Biochemist: The target is the ribonuclease VapC from Pseudonocardiaceae: MIVVDAGVLIAHFDRTEVHHERATRLLLATGDEPLRMGALTMAEVLVGPCKTGTEDTVRRAMDQLGLQVVGLSSSQVAALAGLRATTGLPMPDCCSLLTAETYGAKLATFDDRLMRIAAVRAVHVLS

The starting binder is a nanobody, numbered sequentially along its chain: DVQLVESGGGLVQPGGSLRLSCAASESISSIYNMAWYRQGPGEQRELVAVIFDSGSTAYADSVKGRFTISRDNAKNMVYLLMSNLRPEDTAVYYCNRLYLGPWGQGTQVTVSS

The predicted pose of the binder on its target:
């Protein structure tokens, strides 16, 4: 199981992104492993498409990739707050990291700070 | 909508080779990333190979070194040369503009002894 952050997914779907080829190579290397994304992360990805009226197209592309959205429960609020307080990561990154920990999943990201913090917390990073 | 027509599939023995072809109805293959996908029985469609605008290529680890994607912009064609085929390569193969449906009918590749 692989949790994908917003930066990787945006780069994969946008050929003008500097990391476009890198993101595509990363997703190709995952084979048939289940792809997951936190709900807050998905909302972040969909902001642009919502502004341009292309949300449905992007959602269909994610379905074809096999990407499923997973939520955090209300019982995880304290863990999320603690992660934000101790790491200083932006809240979307905290959600991605907590999602990966919750499911025992690998985390796909290009963000150097998120990579370092995930590694310290024994989360396997794909980059 | 863009029409994509896959062809060149068939029955082949393990270790064999096939070349798949993809004809596009318009000149999108010259200015967009093109890709091959495959879907095995009861499986989800998976990305297998990409040829980028830059001309560089990327492959799934399961096919790296055995498959080659190429394009002929003058003919509006994309190809997948498959070599050293294995039974696990058995699938319906599709070409597309990196997740920008709609999908063609695909072409069946069956690898069996």
């Amino acid at each position: 199981m692989i949790v994908v952050d917003a930066g990787v997914l945006i780069a994969h779907f946008d050929r003008t992104e500097v990391h476009h080829e890198r993101a595509t190579r990363l997703l190709l290397a995952t084979g048939d492993e289940p792809l997951r994304m936190g709900a807050l992360t998905m909302a972040e990805v969909l902001v642009g498409p919502c502004k341009t009226g292309t949300e449905d197209t992007v959602r269909r592309a994610m379905d074809q990739l096999g990407l499923q959205v997973v939520g955090l429960s209300s019982s995880q609020v304290a863990a999320l707050a603690g992660l934000r307080a101790t790491t200083g990561l932006p809240m979307p990154d905290c959600c991605s990291l907590l999602t990966a920990e919750t499911y025992g999943a690998k985390l796909a990201t290009f963000d150097d700070r998120l990579m370092r913090i995930a590694a310290v917390r024994a989360v396997h990073v794909l980059s | 909508d863009v029409q994509l027509v896959e062809s060149g599939g068939g029955l082949v023995q393990p270790g064999g080779s096939l070349r798949l072809s993809c004809a596009a109805s318009e000149s999108i293959s010259s200015i967009y990333n093109m890709a091959w996908y495959r879907q095995g029985p009861g499986e989800q469609r998976e990305l297998v190979a990409v040829i980028f605008d830059s001309g560089s290529t990327a492959y799934a680890d399961s096919v790296k070194g055995r498959f080659t994607i190429s394009r002929d912009n003058a003919k509006n064609m994309v190809y997948l040369l498959m070599s050293n085929l294995r039974p696990e390569d058995t699938a319906v193969y599709y070409c597309n503009r990196l997740y920008l449906g709609p999908w063609g009918q695909g072409t069946q590749v069956t690898v069996s002894s």

Where does it sit?

Structural biologist: On a mostly helical surface. CDR1 and CDR2 meet the target's Arg15, His20, Glu21, Thr24 and Arg25, while CDR3 lies against its His12, Phe13, Ala61, Gln64 and Leu65. All structures and binding changes here are computed, not observed. Each design is compared with the best so far, the reference.

Biochemist: How would you classify Phe52 to Asn with Thr57 to Ile, in CDR2?

Structural biologist: Strongly detrimental to predicted affinity. Phe52 packs against the target's His20, Glu21 and Thr24, and Thr57 makes a backbone hydrogen bond with its Arg25. The design has no reliable pose, and either edit could be responsible.

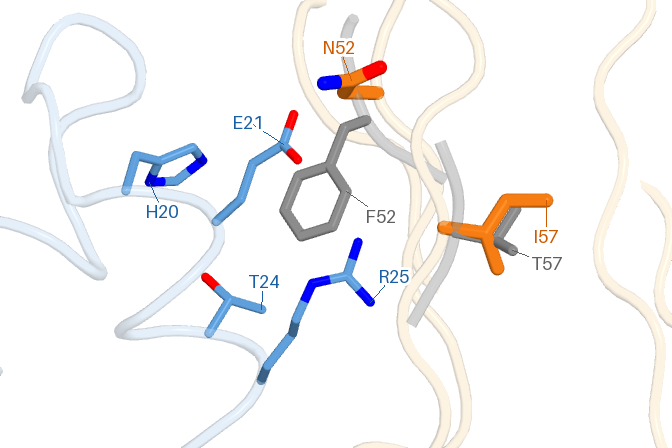
Phe52 to Asn and Thr57 to Ile on the reference pose near His20, Glu21, Thr24 and Arg25, with old side chains gray, new ones orange and target residues blue. Each close-up shows one of several predicted models, with close polar atoms joined by dashes; the text goes by what most predictions agree on, which may be fewer bonds.

Biochemist: What would you anticipate from Tyr32 to Val in CDR1, with Phe52 to Met?

Structural biologist: A steep predicted decline, again without a dependable pose. Tyr32 only grazes the target's Arg15, so I suspect the loss of the well-packed Phe52 ring, though the edits aren't separated.

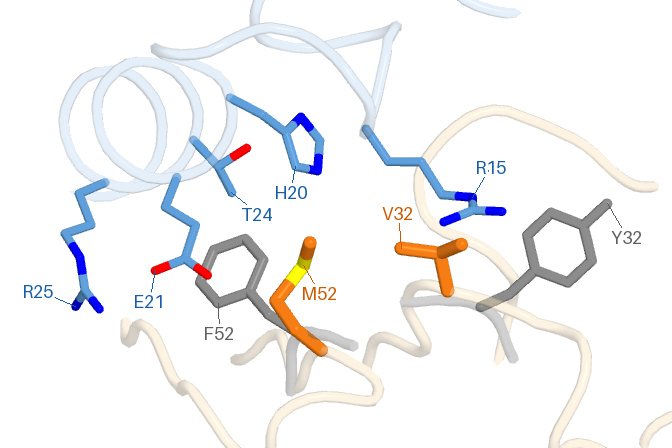
Tyr32 to Val and Phe52 to Met on the reference pose, near Arg15, His20 and Thr24.

Biochemist: Good or bad for binding: Asn33 to Glu, in CDR1?

Structural biologist: Good, by prediction, and it becomes the reference. Glutamate keeps asparagine's hydrogen bond to the target's His20 and adds packing against His20 and Arg15. Its longer reach and negative charge probably suit that arginine's neighborhood.

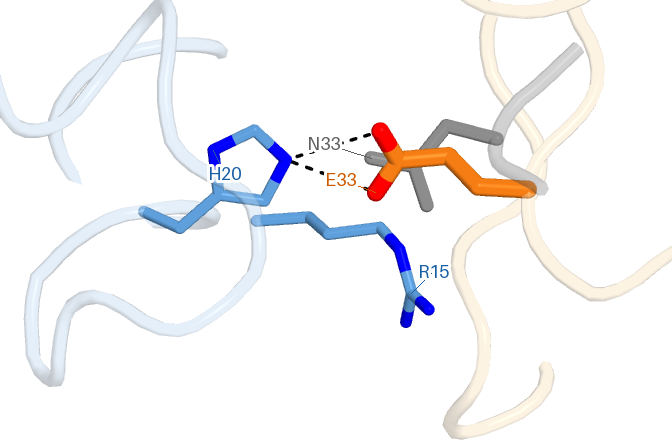
Asn33 to Glu beside Arg15 and His20.

Biochemist: Your verdict on Phe52 to Arg with Asp53 to Asn?

Structural biologist: Much looser, as modelled, with no trustworthy pose. The edits remove the ring and the charge behind Asp53's salt bridge to the target's Arg15. Either loss could matter, so the reference stands.

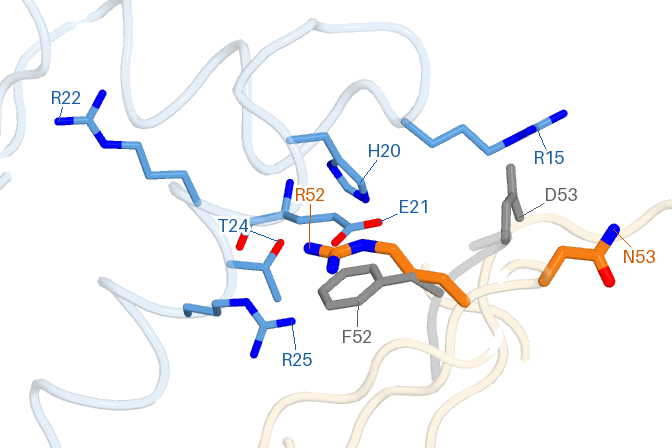
Phe52 to Arg and Asp53 to Asn on the reference pose, near Arg15, His20 and Glu21.

Biochemist: How do you class Tyr59 to Leu in CDR2, with Leu100 to Glu in CDR3?

Structural biologist: Enhancing, in the prediction, and both carry forward. Tyr59 brushes the target's Leu28, and leucine brushes Leu28 and Ala29. Leu100 has no lasting contact, whereas glutamate just reaches the target's positively charged Arg60. Elsewhere, the binder's Tyr37 gains packing and a hydrogen bond with Gln64, and its Ala58 packs against Thr24, although the Asp53 salt bridge goes. This design alone can't apportion the credit.

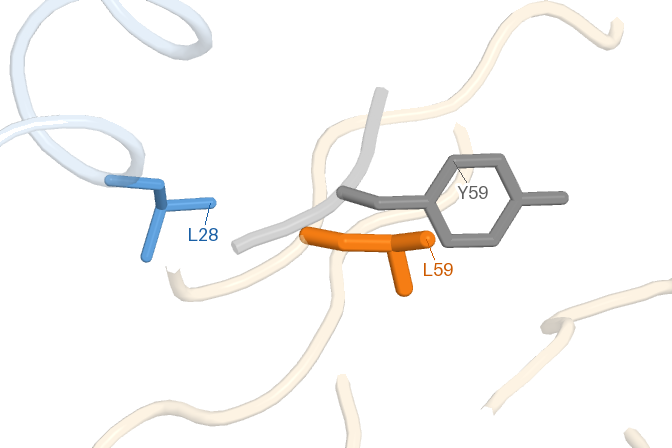
Tyr59 to Leu beside Leu28.

Biochemist: What would you expect from Phe52 to His?

Structural biologist: A predicted improvement, making it the reference. Histidine still packs against the target's Glu21 and Thr24, but no longer His20. The binder's Ser56 gains packing on Glu21, while Thr57 loses its bond to Arg25. My inference is that a smaller, polar ring keeps the flat shape and better suits Glu21.

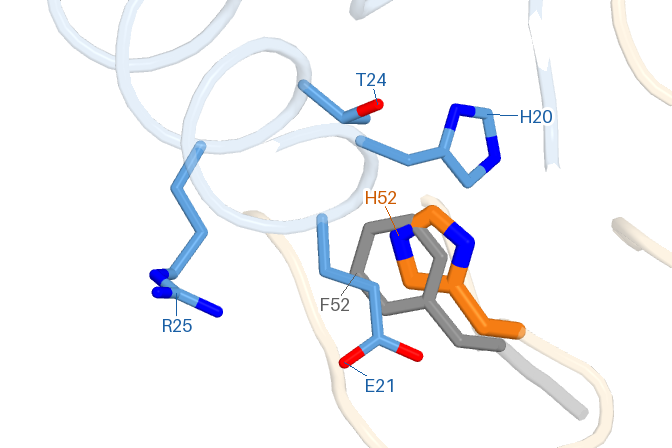
Phe52 to His among His20, Glu21, Thr24 and Arg25.

Biochemist: Is Tyr32 to Phe with Thr57 to Tyr good or bad?

Structural biologist: Neither, by prediction, so neither edit is kept. Tyr32 now packs against the target's Arg15, and phenylalanine does too, suggesting the hydroxyl is dispensable. Tyr57 gives up threonine's faint touch on Arg25, and the binder's Ser56 loses its Glu21 packing and a hydrogen bond to Arg25, at no evident net cost.

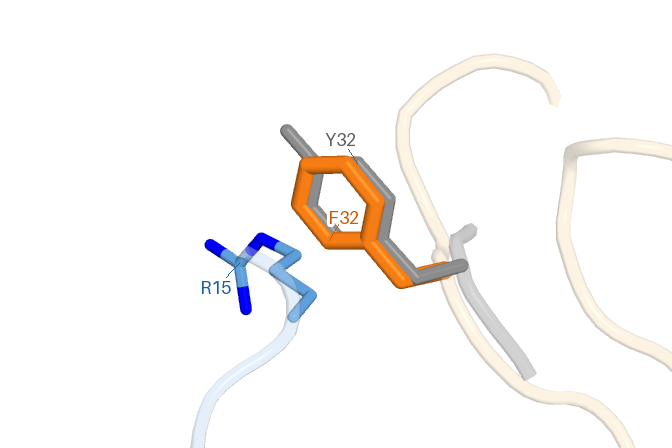
Tyr32 to Phe beside Arg15.

Biochemist: Tighter, looser or the same with Tyr32 to Trp?

Structural biologist: About the same, as computed, and Tyr32 stays. Tryptophan also rests against the target's Arg15. Aromatic rings pair well with arginine, but a bigger one apparently adds nothing.

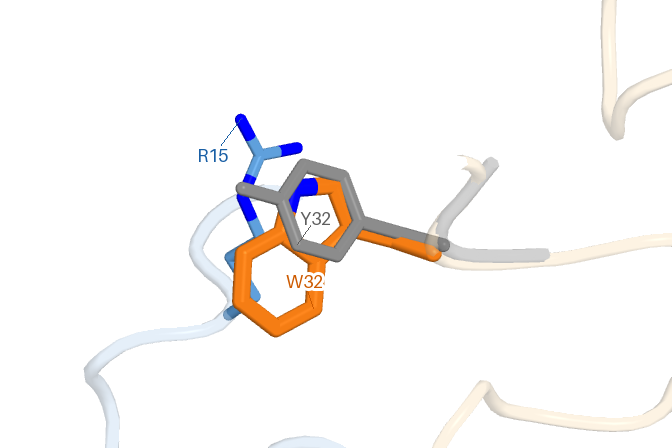
Tyr32 to Trp beside Arg15.

Biochemist: Classify Val50 to Gly in CDR2, with Leu98 to Trp in CDR3.

Structural biologist: Severely detrimental, the prediction says, with no settled pose. Val50 packs against the target's Thr24 and Leu28, and Leu98 skims its His12. Glycine could leave a hollow, or tryptophan could crowd the interface.

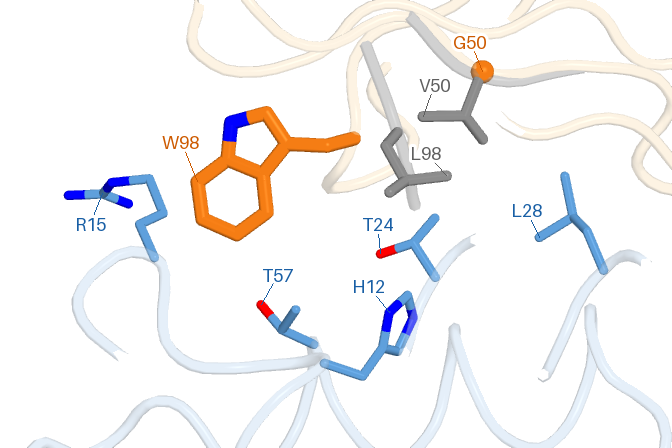
Val50 to Gly and Leu98 to Trp on the reference pose, near His12, Thr24 and Leu28.

Biochemist: What do you anticipate for Glu33 to His?

Structural biologist: A large predicted decline, with the placement uncertain. Glutamate, like the original asparagine, hydrogen-bonds to the target's His20. Both offer a side-chain oxygen, which a bulkier imidazole may be unable to mimic.

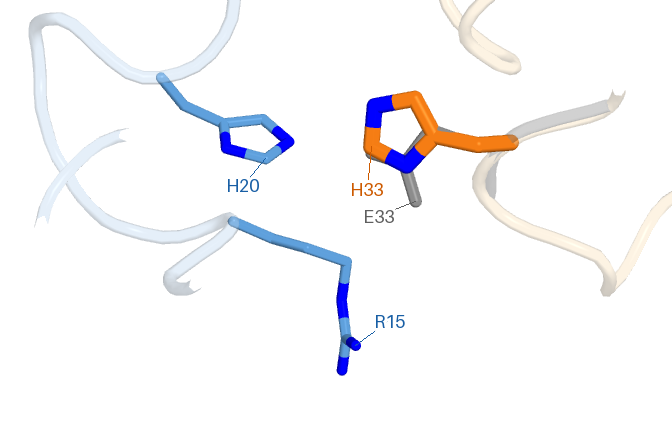
Glu33 to His on the reference pose, near Arg15 and His20.

Biochemist: Good or bad: Tyr99 to Trp, in CDR3?

Structural biologist: Very bad, as modelled, and no convincing pose emerges. Tyr99 packs against the target's His12, Phe13, Ala61, Gln64 and Leu65, hydrogen-bonds to His12, and makes a backbone hydrogen bond with Arg60. Tryptophan lacks the hydroxyl and may be too wide.

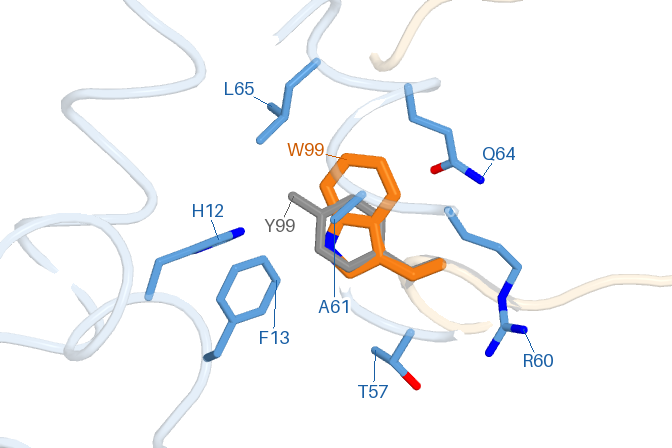
Tyr99 to Trp on the reference pose, near His12, Phe13, Gln64 and Leu65.

Biochemist: And the verdict on Tyr99 to Asn?

Structural biologist: Far looser, by prediction, with no dependable pose. Asparagine can hydrogen-bond, but is probably too short and polar to replace a ring against the target's Phe13 and Leu65.

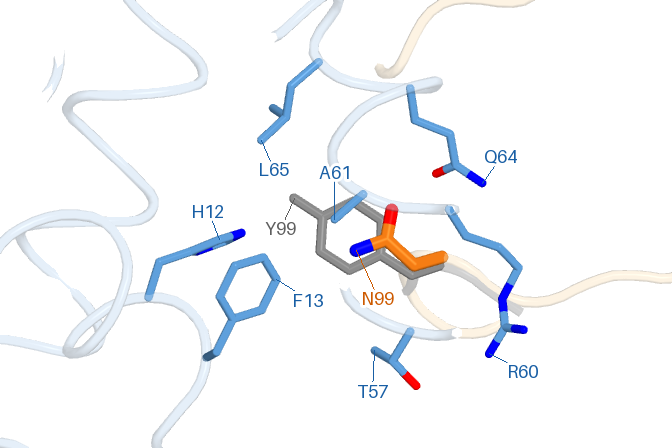
Tyr99 to Asn on the reference pose, near His12, Phe13 and Leu65.

Biochemist: How would you classify Tyr99 to Leu?

Structural biologist: Strongly detrimental in the computation, and again unplaced. Leucine is hydrophobic, but its side chain can't hydrogen-bond to the target's His12. Together, these substitutions suggest the site wants tyrosine's combination of size, flatness and hydroxyl.

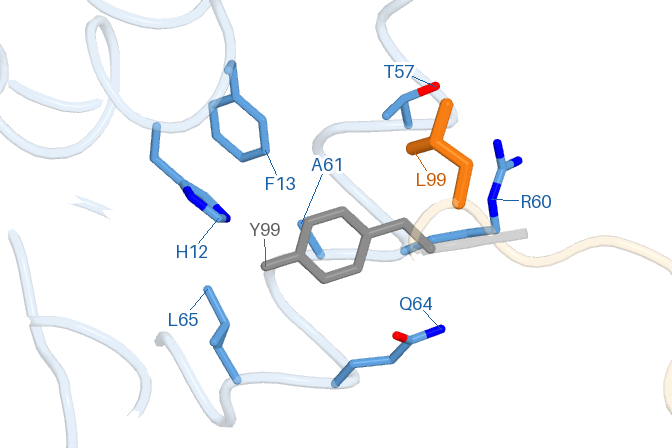
Tyr99 to Leu on the reference pose, near His12, Phe13 and Ala61.

Biochemist: What outcome would you expect for Ser56 to His, in CDR2?

Structural biologist: A sharp predicted decline, without a reliable pose. Serine hydrogen-bonds to the target's Glu21 and Arg25 and packs against Glu21. Those contacts can lapse harmlessly, as the Tyr57 design shows for some of them, so histidine's bulk may be the greater problem.

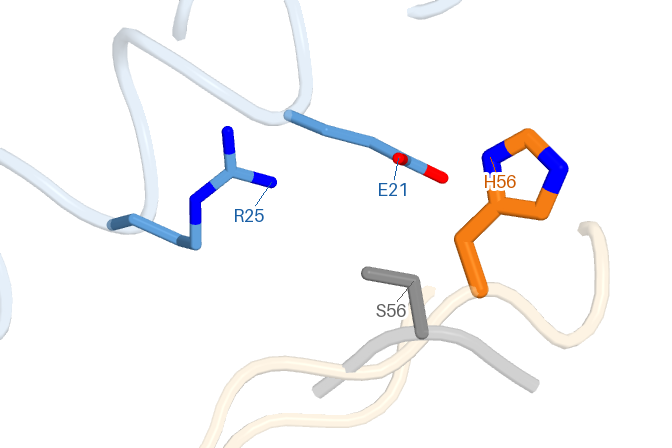
Ser56 to His beside Glu21 and Arg25.

Biochemist: Is Val50 to Phe good or bad?

Structural biologist: Very bad, the prediction says, with no credible placement. Valine fits against the target's Thr24 and Leu28, where a ring probably lacks room. With the glycine design, this hints at a narrow size preference, though that one also changes Leu98.

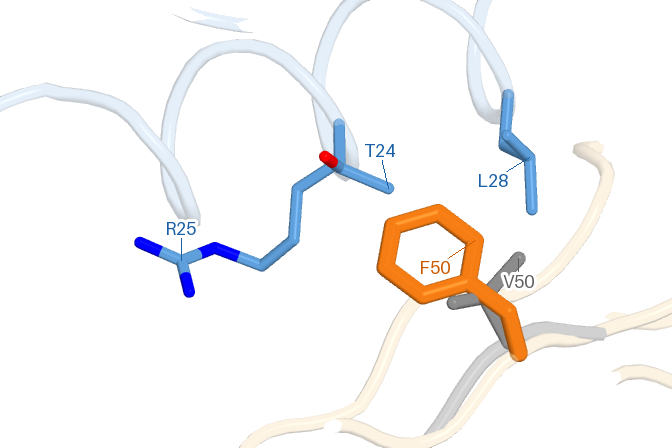
Val50 to Phe on the reference pose, near Thr24, Arg25 and Leu28.

Biochemist: Tighter, looser or the same for Leu59 back to Tyr?

Structural biologist: The same, as predicted, so leucine stays. Both only brush the target's Leu28 and Ala29. That suggests Glu100 supplies the gain from their joint design, although this reversal comes with His52 already present.

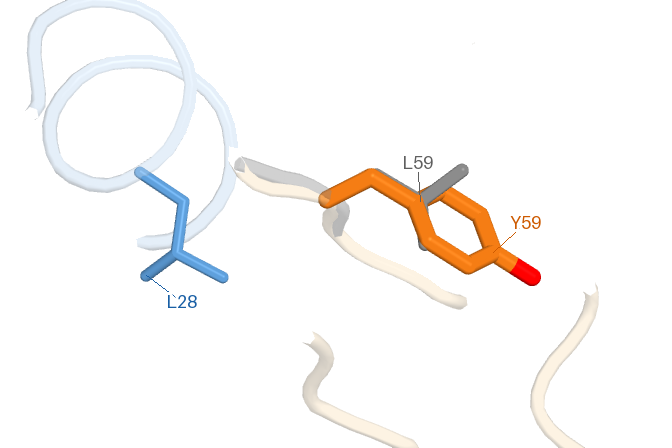
Leu59 to Tyr beside Leu28.

Biochemist: Which design is best overall?

Structural biologist: The one carrying Asn33 to Glu, Phe52 to His, Tyr59 to Leu and Leu100 to Glu. It has a confidently modelled interface and is predicted to bind far better than the start: DVQLVESGGGLVQPGGSLRLSCAASESISSIYEMAWYRQGPGEQRELVAVIHDSGSTALADSVKGRFTISRDNAKNMVYLLMSNLRPEDTAVYYCNRLYEGPWGQGTQVTVSS

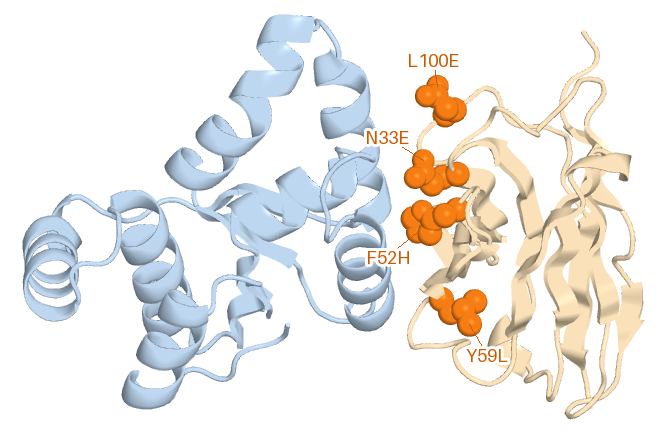
The final complex, with the target pale blue, the binder pale orange and side chains that differ from the start as orange spheres.

Biochemist: So what does this target want from a binder?

Structural biologist: The predictions favor Tyr99 against the target's His12, Phe13 and Leu65, a compact hydrophobic Val50 against its Thr24 and Leu28, and a ring at 52, preferably histidine, by its Glu21. They favor acidic side chains at 33, bonding to the target's His20, and probably at 100, which forms a salt bridge with its Arg60 in the final design. Small hydroxyls at 54 and 56 serve the target's Glu21, while framework Tyr37 and Leu47 meet its Gln64 and Leu28.

Binder position 32 accepts different aromatic rings, and 59 takes leucine or tyrosine. The predictions argue against replacing Tyr99, adding bulk at 50 or 56, and putting histidine at 33. Removing the ring at 52 also looks risky, though it only ever happens alongside another edit.